The binder covers a mostly helical face of an HD domain-containing protein from Actinomycetes, where leucines, valines and alanines lie among histidines and charged side chains. The binder has 75 residues and meets this surface with an N-terminal loop and two helices.

Target sequence: MSLISWAYDLSEAKLRDALPRRWAHVQGVARQARTLAPVAGSDAELLEAAAILHDIGYAPDLVDTGFHPIDGATYLAKVNAPERLVHLVAHHSYAVYEAELRG

Starting binder: SFANWPPRERHRQPALEEILQRMDGIQDILDREREEAGEEEEEEVAELEEMLLSQLTEASKQIIPEADAAAEAEQ

Predicted starting complex, target first:
Amino acid sequence: MSLISWAYDLSEAKLRDALPRRWAHVQGVARQARTLAPVAGSDAELLEAAAILHDIGYAPDLVDTGFHPIDGATYLAKVNAPERLVHLVAHHSYAVYEAELRG
Amino acid sequence: SFANWPPRERHRQPALEEILQRMDGIQDILDREREEAGEEEEEEVAELEEMLLSQLTEASKQIIPEADAAAEAEQ
């Protein structure tokens, strides 16, 4: 199974029924990523996978800390997603970066 | 860990993070506009989407490090 197919299946499984507006939102972000594929070059698939997966931390069965970038990234790491993908999901919000600095 | 990644991956990662953040922000705008729009206004929202995405595409050429793109093109 390709990275993209896997990412879409996972995001749909976690978001579609529980959070349909979030599911529509991440599909929109993924469409943008596809449009940007020529600019992203060799990272096009990574960017699209991150786009479709970036909000899965809102899913009820993934909520842990209540901060969705971390909760999503933690789950992706647990299921052995590529490290760069996990990192993109964890860092898609400036709030994560600011919290780390305040430590 | 991030420090153990190949140099090219480490170099590109901050750019990809910024692009993802900008795509997310654009989508928030479009989602809000679609909720406020009726059927007659859907074409206007589609035009807004095209404009914002075109602007992001041009900005992304500057955000992604030119050295990596130029090196790959010349290889």
């Amino acid at each position: 199974m390709s990275l993209i197919s896997w990412a879409y299946d996972l995001s749909e499984a976690k978001l579609r029924d529980a959070l349909p507006r979030r599911w529509a939102h991440v599909q929109g972000v993924a469409r943008q990523a596809r449009t940007l594929a020529p600019v992203a070059g060799s990272d096009a698939e990574l960017l699209e996978a991150a786009a479709i997966l970036h909000d899965i931390g809102y899913a009820p069965d993934l909520v842990d800390t209540g901060f969705h970038p971390i909760d999503g990234a933690t789950y992706l790491a647990k299921v052995n997603a590529p490290e760069r993908l996990v990192h993109l999901v964890a860092h898609h919000s400036y709030a994560v970066y600011e919290a780390e600095l305040r430590g | 860990s991030f420090a153990n990644w190949p140099p090219r991956e480490r170099h590109r990662q901050p750019a990809l993070e910024e692009i993802l953040q900008r795509m997310d922000g654009i989508q928030d705008i479009l989602d809000r506009e679609r909720e406020e729009a009726g059927e007659e206004e859907e074409e206007e929202v589609a035009e807004l989407e095209e404009m914002l995405l075109s602007q992001l595409t041009e900005a992304s050429k500057q955000i992604i490090p030119e050295a990596d793109a130029a090196a790959e093109a010349e290889q």

Nothing here is measured in a laboratory: structures and outcomes alike are computed. Each mutant is made from, and compared with, the incumbent, the best design so far. Replacements always refer to the binder.

## Mutant 1

Against the incumbent, Gln13→Lys/Leu16→Gln loses heavily on predicted affinity. In the first helix, Gln13 hydrogen-bonds to the target's Arg84 and His87, while Leu16 rests against the target's Asp43. The mutant cannot be placed reliably, so its contacts are unknown. Bringing a positive lysine near that arginine may hurt, as may losing the leucine's nonpolar surface.

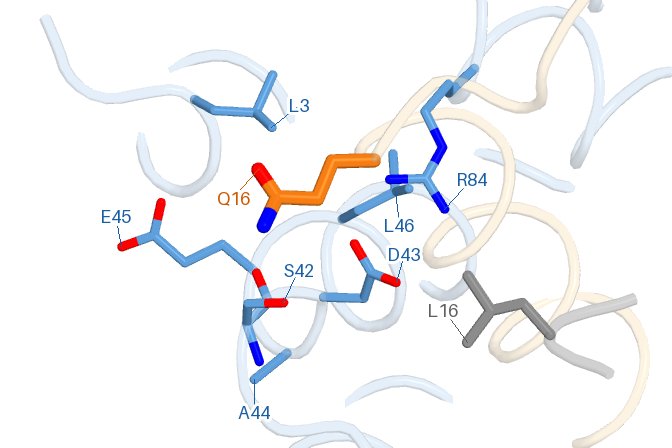
Leu16→Gln overlaid on the incumbent's pose, with the old side chain gray, the new one orange, and target residues including Asp43, Leu46 and Arg84 blue. Here and below, any dashes link polar atoms that lie close in one sampled model; the text goes by what most predictions agree on, which may be fewer bonds.

## Mutant 2

After Phe2→Leu/Leu56→Glu, the binder is predicted to bind more loosely. Leu2, in the loop, still meets the target's His87, and Glu56, in the second helix, still meets its Leu36. The binder's Ile64, however, leaves the target's Val39. A carboxylate is a poor partner for leucine and may unsettle this helix, though the smaller loop residue could also contribute.

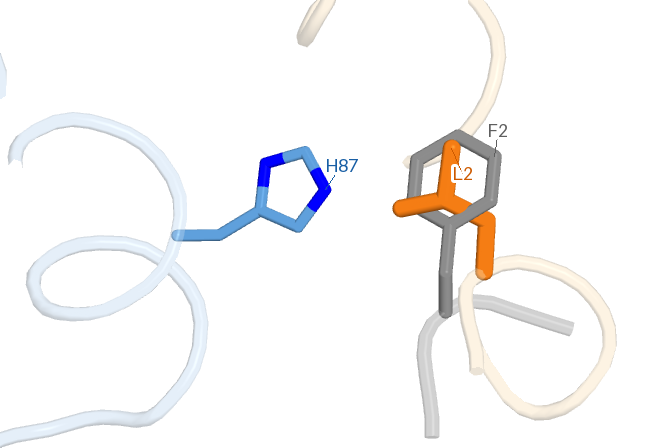
Phe2→Leu beside the target's His87.

## Mutant 3

The predicted affinity conferred by Leu16→Trp/Leu56→Ala trails the incumbent's by far. Trp16 adds a hydrogen bond to the target's Asp43 and reaches its Ala40 and Leu88, but Ala56 gives up the contact with its Leu36. The binder shifts, and its Phe2 and Trp5 part from the target's His87 and Glu83, respectively. The bulky indole may gain local contacts at the expense of the overall fit.

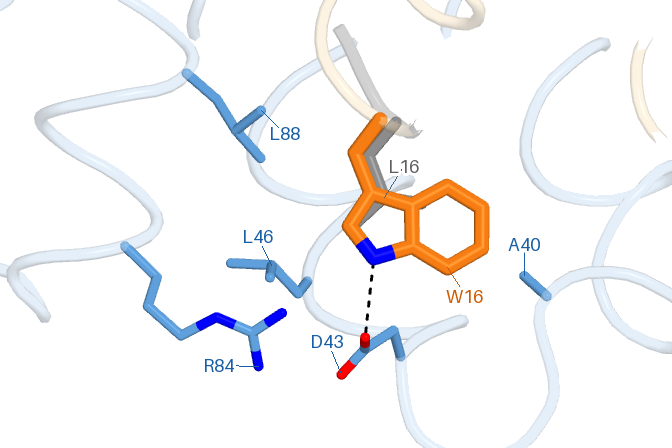
Leu16→Trp among the target's Ala40, Asp43, Leu46, Arg84 and Leu88.

## Mutant 4

Leu16→Arg/Ile26→Tyr loses by a wide margin on computed affinity. The original first-helix residues lie against the target's Asp43 and Gln32, respectively. Arginine could in principle pair with the aspartate, yet no dependable pose emerges. Either larger side chain may be hard to accommodate.

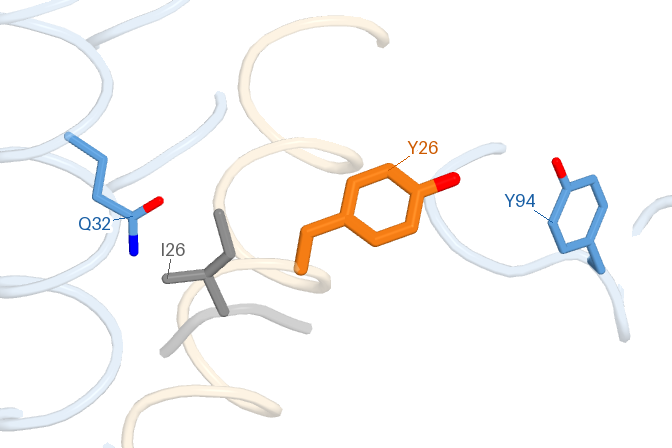
Ile26→Tyr overlaid on the incumbent's pose, with the target's Gln32 and Tyr94.

## Mutant 5

With Leu20→Asn/Ile64→Val, binding is expected to be much weaker. Leu20, in the first helix, nestles among the target's Ala50, Ala51, Leu88 and His92, while Ile64, in the second, touches its Val39. The mutant's position is unresolved. Burying a polar amide in a largely nonpolar pocket seems the likelier cost, since valine only trims the isoleucine.

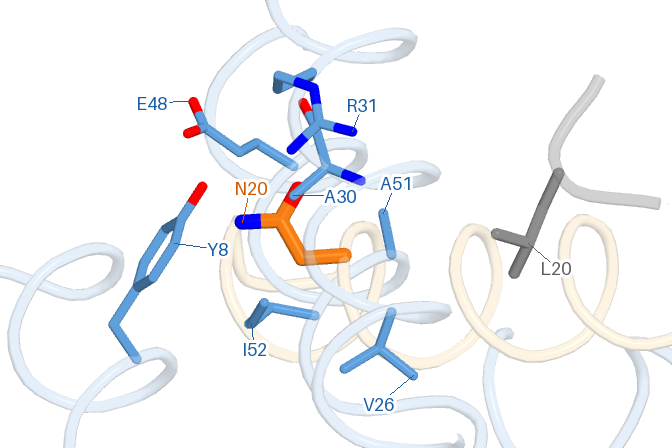
Leu20→Asn overlaid on the incumbent's pose, with target residues including Val26, Ala51 and Ile52.

## Mutant 6

The modelled affinity of Asp28→Glu/Asp31→Ala falls well below the incumbent's. Asp28 only grazes the target's His25, whereas the longer Glu28 leans on it and forms a salt bridge with the target's Arg22. Ala31 forfeits the aspartate's hydrogen bond to that histidine, and the binder's distant Trp5 loses the target's Glu83. The new ion pair apparently cannot offset these losses.

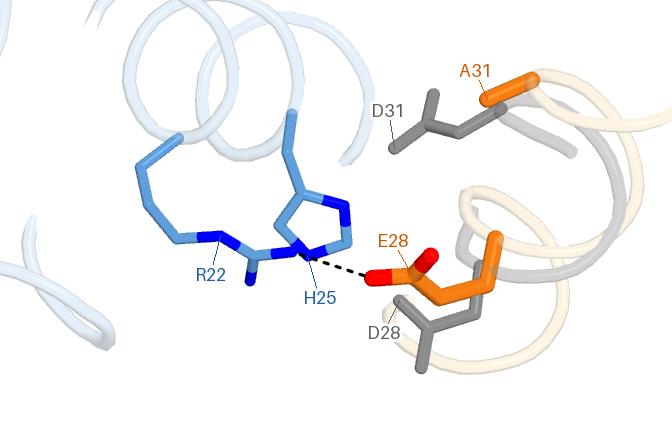
Asp28→Glu/Asp31→Ala beside the target's Arg22 and His25.

## Mutant 7

Against the incumbent, Gln21→Arg/Leu53→Phe wins on predicted affinity. In the first helix, arginine preserves glutamine's hydrogen bond to the backbone of the target's His91 and its contacts with His92 and Tyr94. In the second, Phe53 keeps the target's Gln32 but loses Thr35. The binder's Gln13 settles against the target's Arg84 while dropping its hydrogen bond to His87. These exchanges do not clearly explain the gain. Both replacements are carried forward.

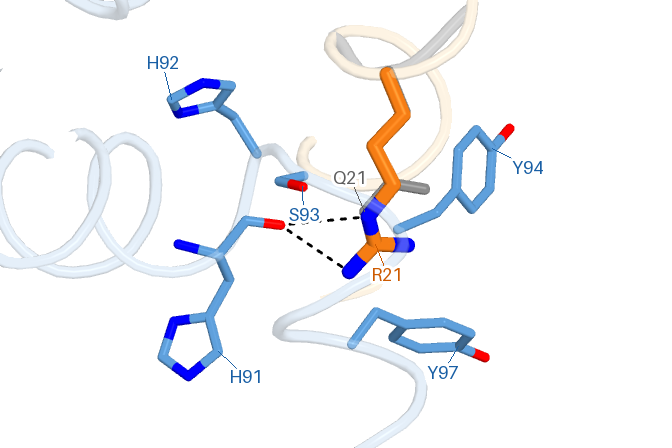
Gln21→Arg near the target's His91, His92 and Tyr94.

## Mutant 8

After Ile19→Met/Leu20→Gln, the binder is predicted to bind far more loosely. Ile19 only brushes the target's Leu36 and Leu47, whereas Leu20 occupies the pocket beside its Ala50 and Leu88. No trustworthy pose is found. As with asparagine, the inference is that an amide suits this pocket poorly, although the methionine cannot be cleared.

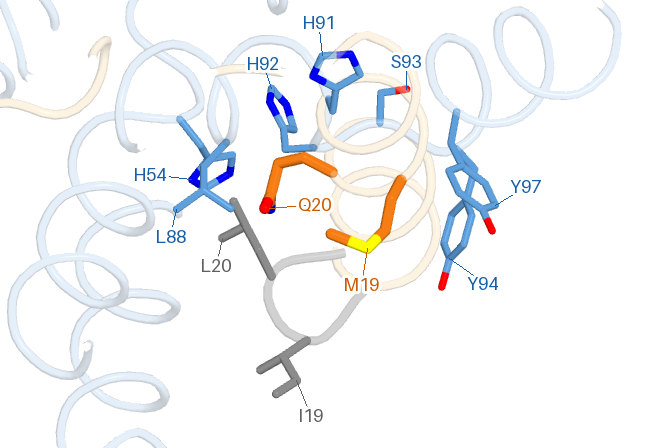
Ile19→Met/Leu20→Gln overlaid on the incumbent's pose, with target residues including His54, Leu88 and His92.

## Mutant 9

The expected affinity conferred by Trp5→Tyr/Gln13→Trp trails the incumbent's. In the loop, Tyr5 retains the hydrogen bond to the target's Glu83 but no longer reaches its His87. Trp13 lies against the target's Arg84 without glutamine's hydrogen bonds, and loses His87 and Leu88. Aromatic bulk seems an imperfect substitute for a well-placed amide, though the smaller ring at position 5 may share the cost.

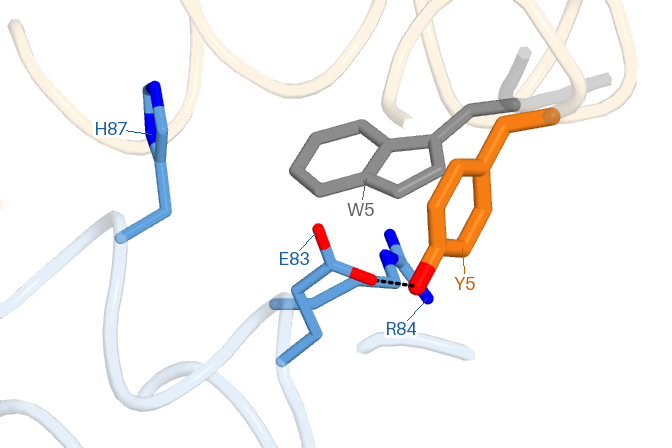
Trp5→Tyr beside the target's Glu83, Arg84 and His87.

## Mutant 10

Arg8→Gln/Glu9→Asp loses heavily on predicted affinity. Early in the first helix, Arg8 skims the target's Ser42 and Glu9 lies along its Arg84. Gln8 now meets that arginine, which the shorter Asp9 scarcely reaches. The loop rearranges: Trp5 leaves the target's Glu83 and Arg84, while Phe2 finds the target's N-terminal residues. That exchange appears to be a poor one.

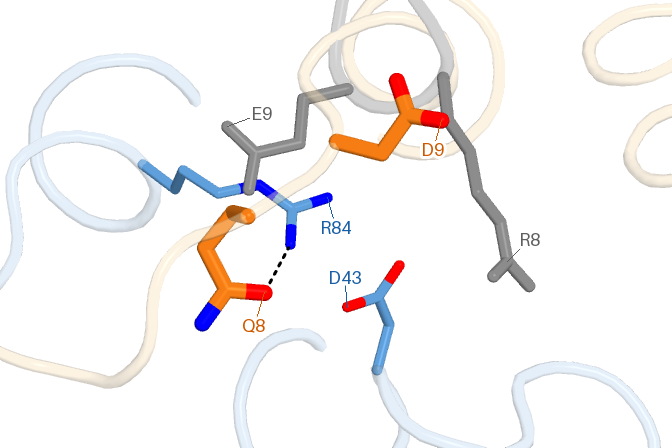
Arg8→Gln/Glu9→Asp near the target's Asp43 and Arg84, with the incumbent overlaid on the mutant's pose.

## Mutant 11

With Arg12→Lys/Asp24→Val, the modelled binding is much looser. Both sites lie in the first helix. Lys12 preserves the salt bridge to the target's Asp43, trading a hydrogen bond to the Ala40 backbone for one to Ser42. Val24 touches the target's Val29 and His54 but cannot reproduce aspartate's hydrogen bonds to His25 and His54. These bonds may be worth more than relief from repulsion by the target's nearby Asp55.

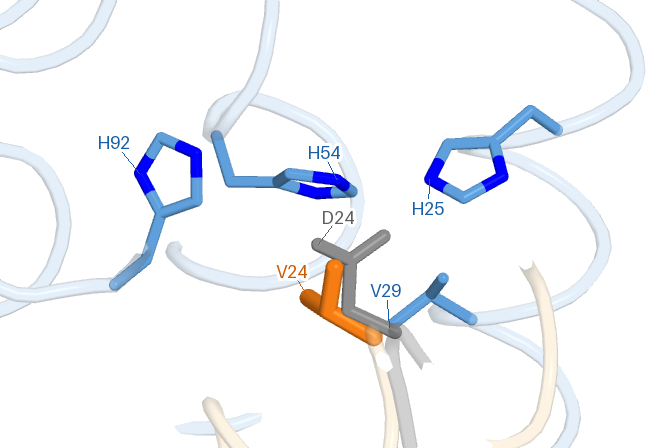
Asp24→Val among the target's His25, Val29, His54 and His92.

## Mutant 12

The computed affinity of Leu20→His/Arg21→Lys falls far short of the incumbent's. The replacements remove both the pocket leucine and the arginine bonded to the backbone of the target's His91, and the binder cannot be positioned with any certainty. Lysine conserves the charge, so suspicion falls mainly on the imidazole, another polar group in a nonpolar site.

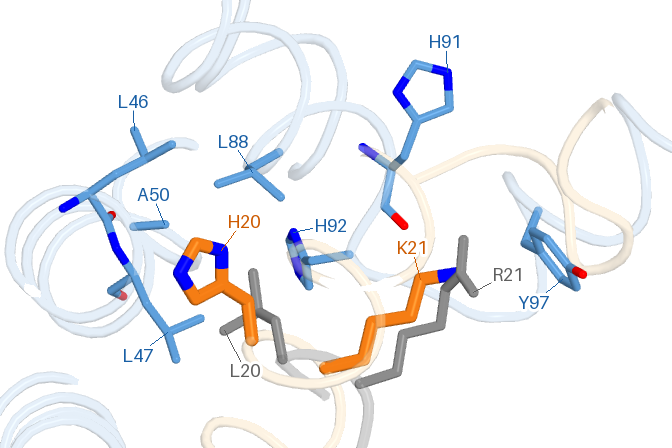
Leu20→His/Arg21→Lys overlaid on the incumbent's pose, with target residues including Ala50, Leu88, His91 and His92.

## Mutant 13

Against the incumbent, Gln13→Asn/Arg21→Gln loses by a wide margin on predicted affinity. Asn13, one methylene shorter, loses the hydrogen bonds to the target's Arg84, from which the binder's Trp5 and Glu9 also withdraw. Trp5 loses its bond to the target's Glu83 as well. Gln21 still bonds to the backbone of the target's His91 but misses Tyr94. Since glutamine serves at position 21 in the starting design, the shortened residue 13 is the likelier cause.

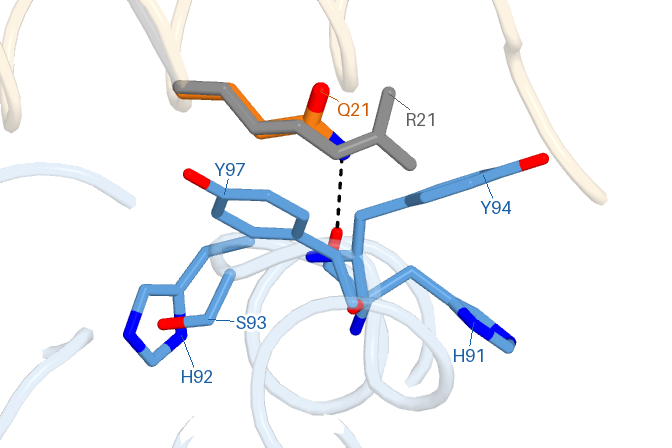
Arg21→Gln near the target's His91, His92 and Tyr94.

## Mutant 14

After Glu9→Arg/Asp24→Gln, the binder is expected to bind much more weakly. Arg9 makes only glancing contact with the like-charged Arg84 of the target, and the binder's Trp5 loses its hydrogen bond to the target's Glu83. Gln24 touches the target's His54 but, like valine, bonds to neither it nor His25. Polarity alone seems insufficient here; the short carboxylate may be what fits.

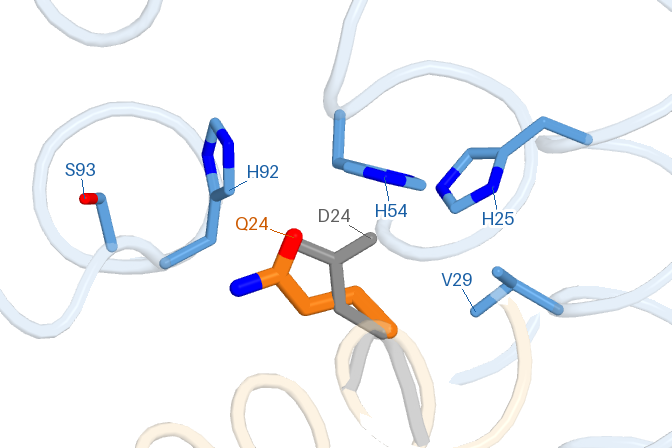
Asp24→Gln among the target's His25, Val29, His54 and His92.

## Mutant 15

The predicted affinity conferred by Glu17→Gln/Glu18→Pro trails the incumbent's by far. Glu17 hydrogen-bonds to the target's His87 and lies against its Leu88 and His91, while Glu18 bonds to its Tyr94. No reliable complex is obtained. Proline lacks a backbone amide hydrogen and may disrupt the first helix, so little can be inferred about the glutamine.

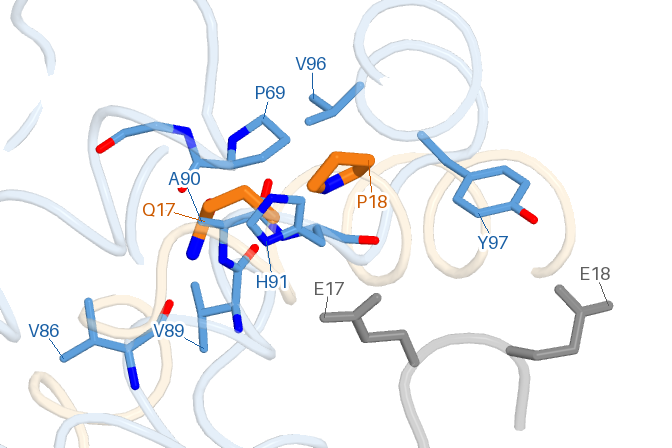
Glu17→Gln/Glu18→Pro overlaid on the incumbent's pose, with target residues including Val86, His91 and Tyr97.

## Mutant 16

Glu17→Leu/Phe53→Met wins on predicted affinity. Leu17 gives up the hydrogen bond to the target's His87, keeps Leu88 and His91, and adds His92. Flexible Met53 retains the target's Gln32 and reaches Leu36. The binder's Gln13 regains its bond to the target's His87 and Ile19 settles against Leu47, although Met23 loses a backbone hydrogen bond to the target's Gln32. Broader nonpolar contact plausibly explains the gain, but neither replacement is tested alone. Both are carried forward.

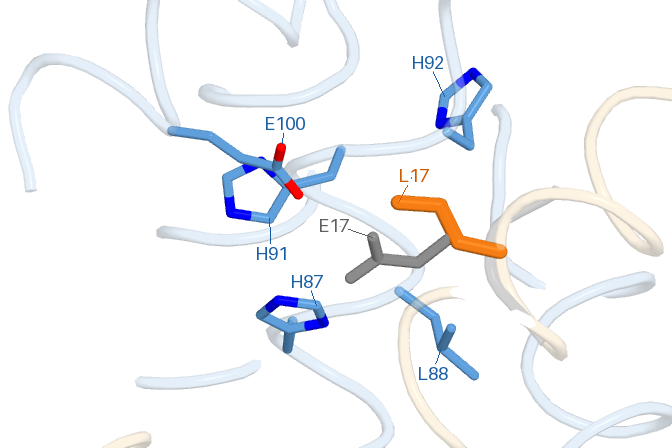
Glu17→Leu among the target's His87, Leu88, His91 and His92.

## What the surface favors

The best design overall is mutant 16, which carries Glu17→Leu/Gln21→Arg/Leu53→Met relative to the start. Its interface is confidently modelled, and it is predicted to bind more tightly than the starting binder.

Final binder: SFANWPPRERHRQPALLEILRRMDGIQDILDREREEAGEEEEEEVAELEEMLMSQLTEASKQIIPEADAAAEAEQ

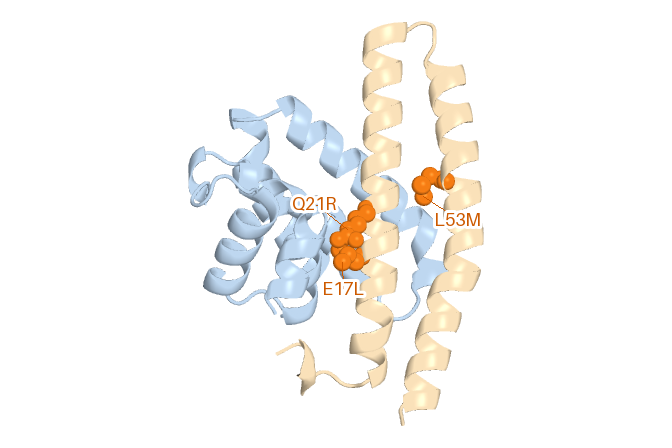
The whole final complex, with the target pale blue, the binder pale orange and the side chains that differ from the start as orange spheres.

Because the replacements come in pairs, each preference is an inference. The predictions favor a nonpolar center on the binder's first helix: Leu20 in the pocket by the target's Ala50 and Leu88, Leu17 beside it, and Met23, never varied, against the target's Val29, Leu36 and Leu47. On the second helix, they favor Met53 and Leu56 covering the target's Leu36.

Around this center they favor polar groups of the right reach: Gln13 for the target's Arg84 and His87, Arg12 for its Asp43, Arg21 for its His91 backbone, and Asp24 and Asp31 for its His25, with Asp24 also engaging His54. Trp5 and Glu9 appear to secure the end by the target's Glu83 and Arg84; every modelled pose that loses the Trp5 hydrogen bond fares much worse.

The predictions argue against polar residues at binder position 20, bulkier or polar substitutes for Leu16, proline within the first helix, shortening Glu9 or Gln13, exchanging Asp24 for a neutral side chain, and making position 56 small or charged.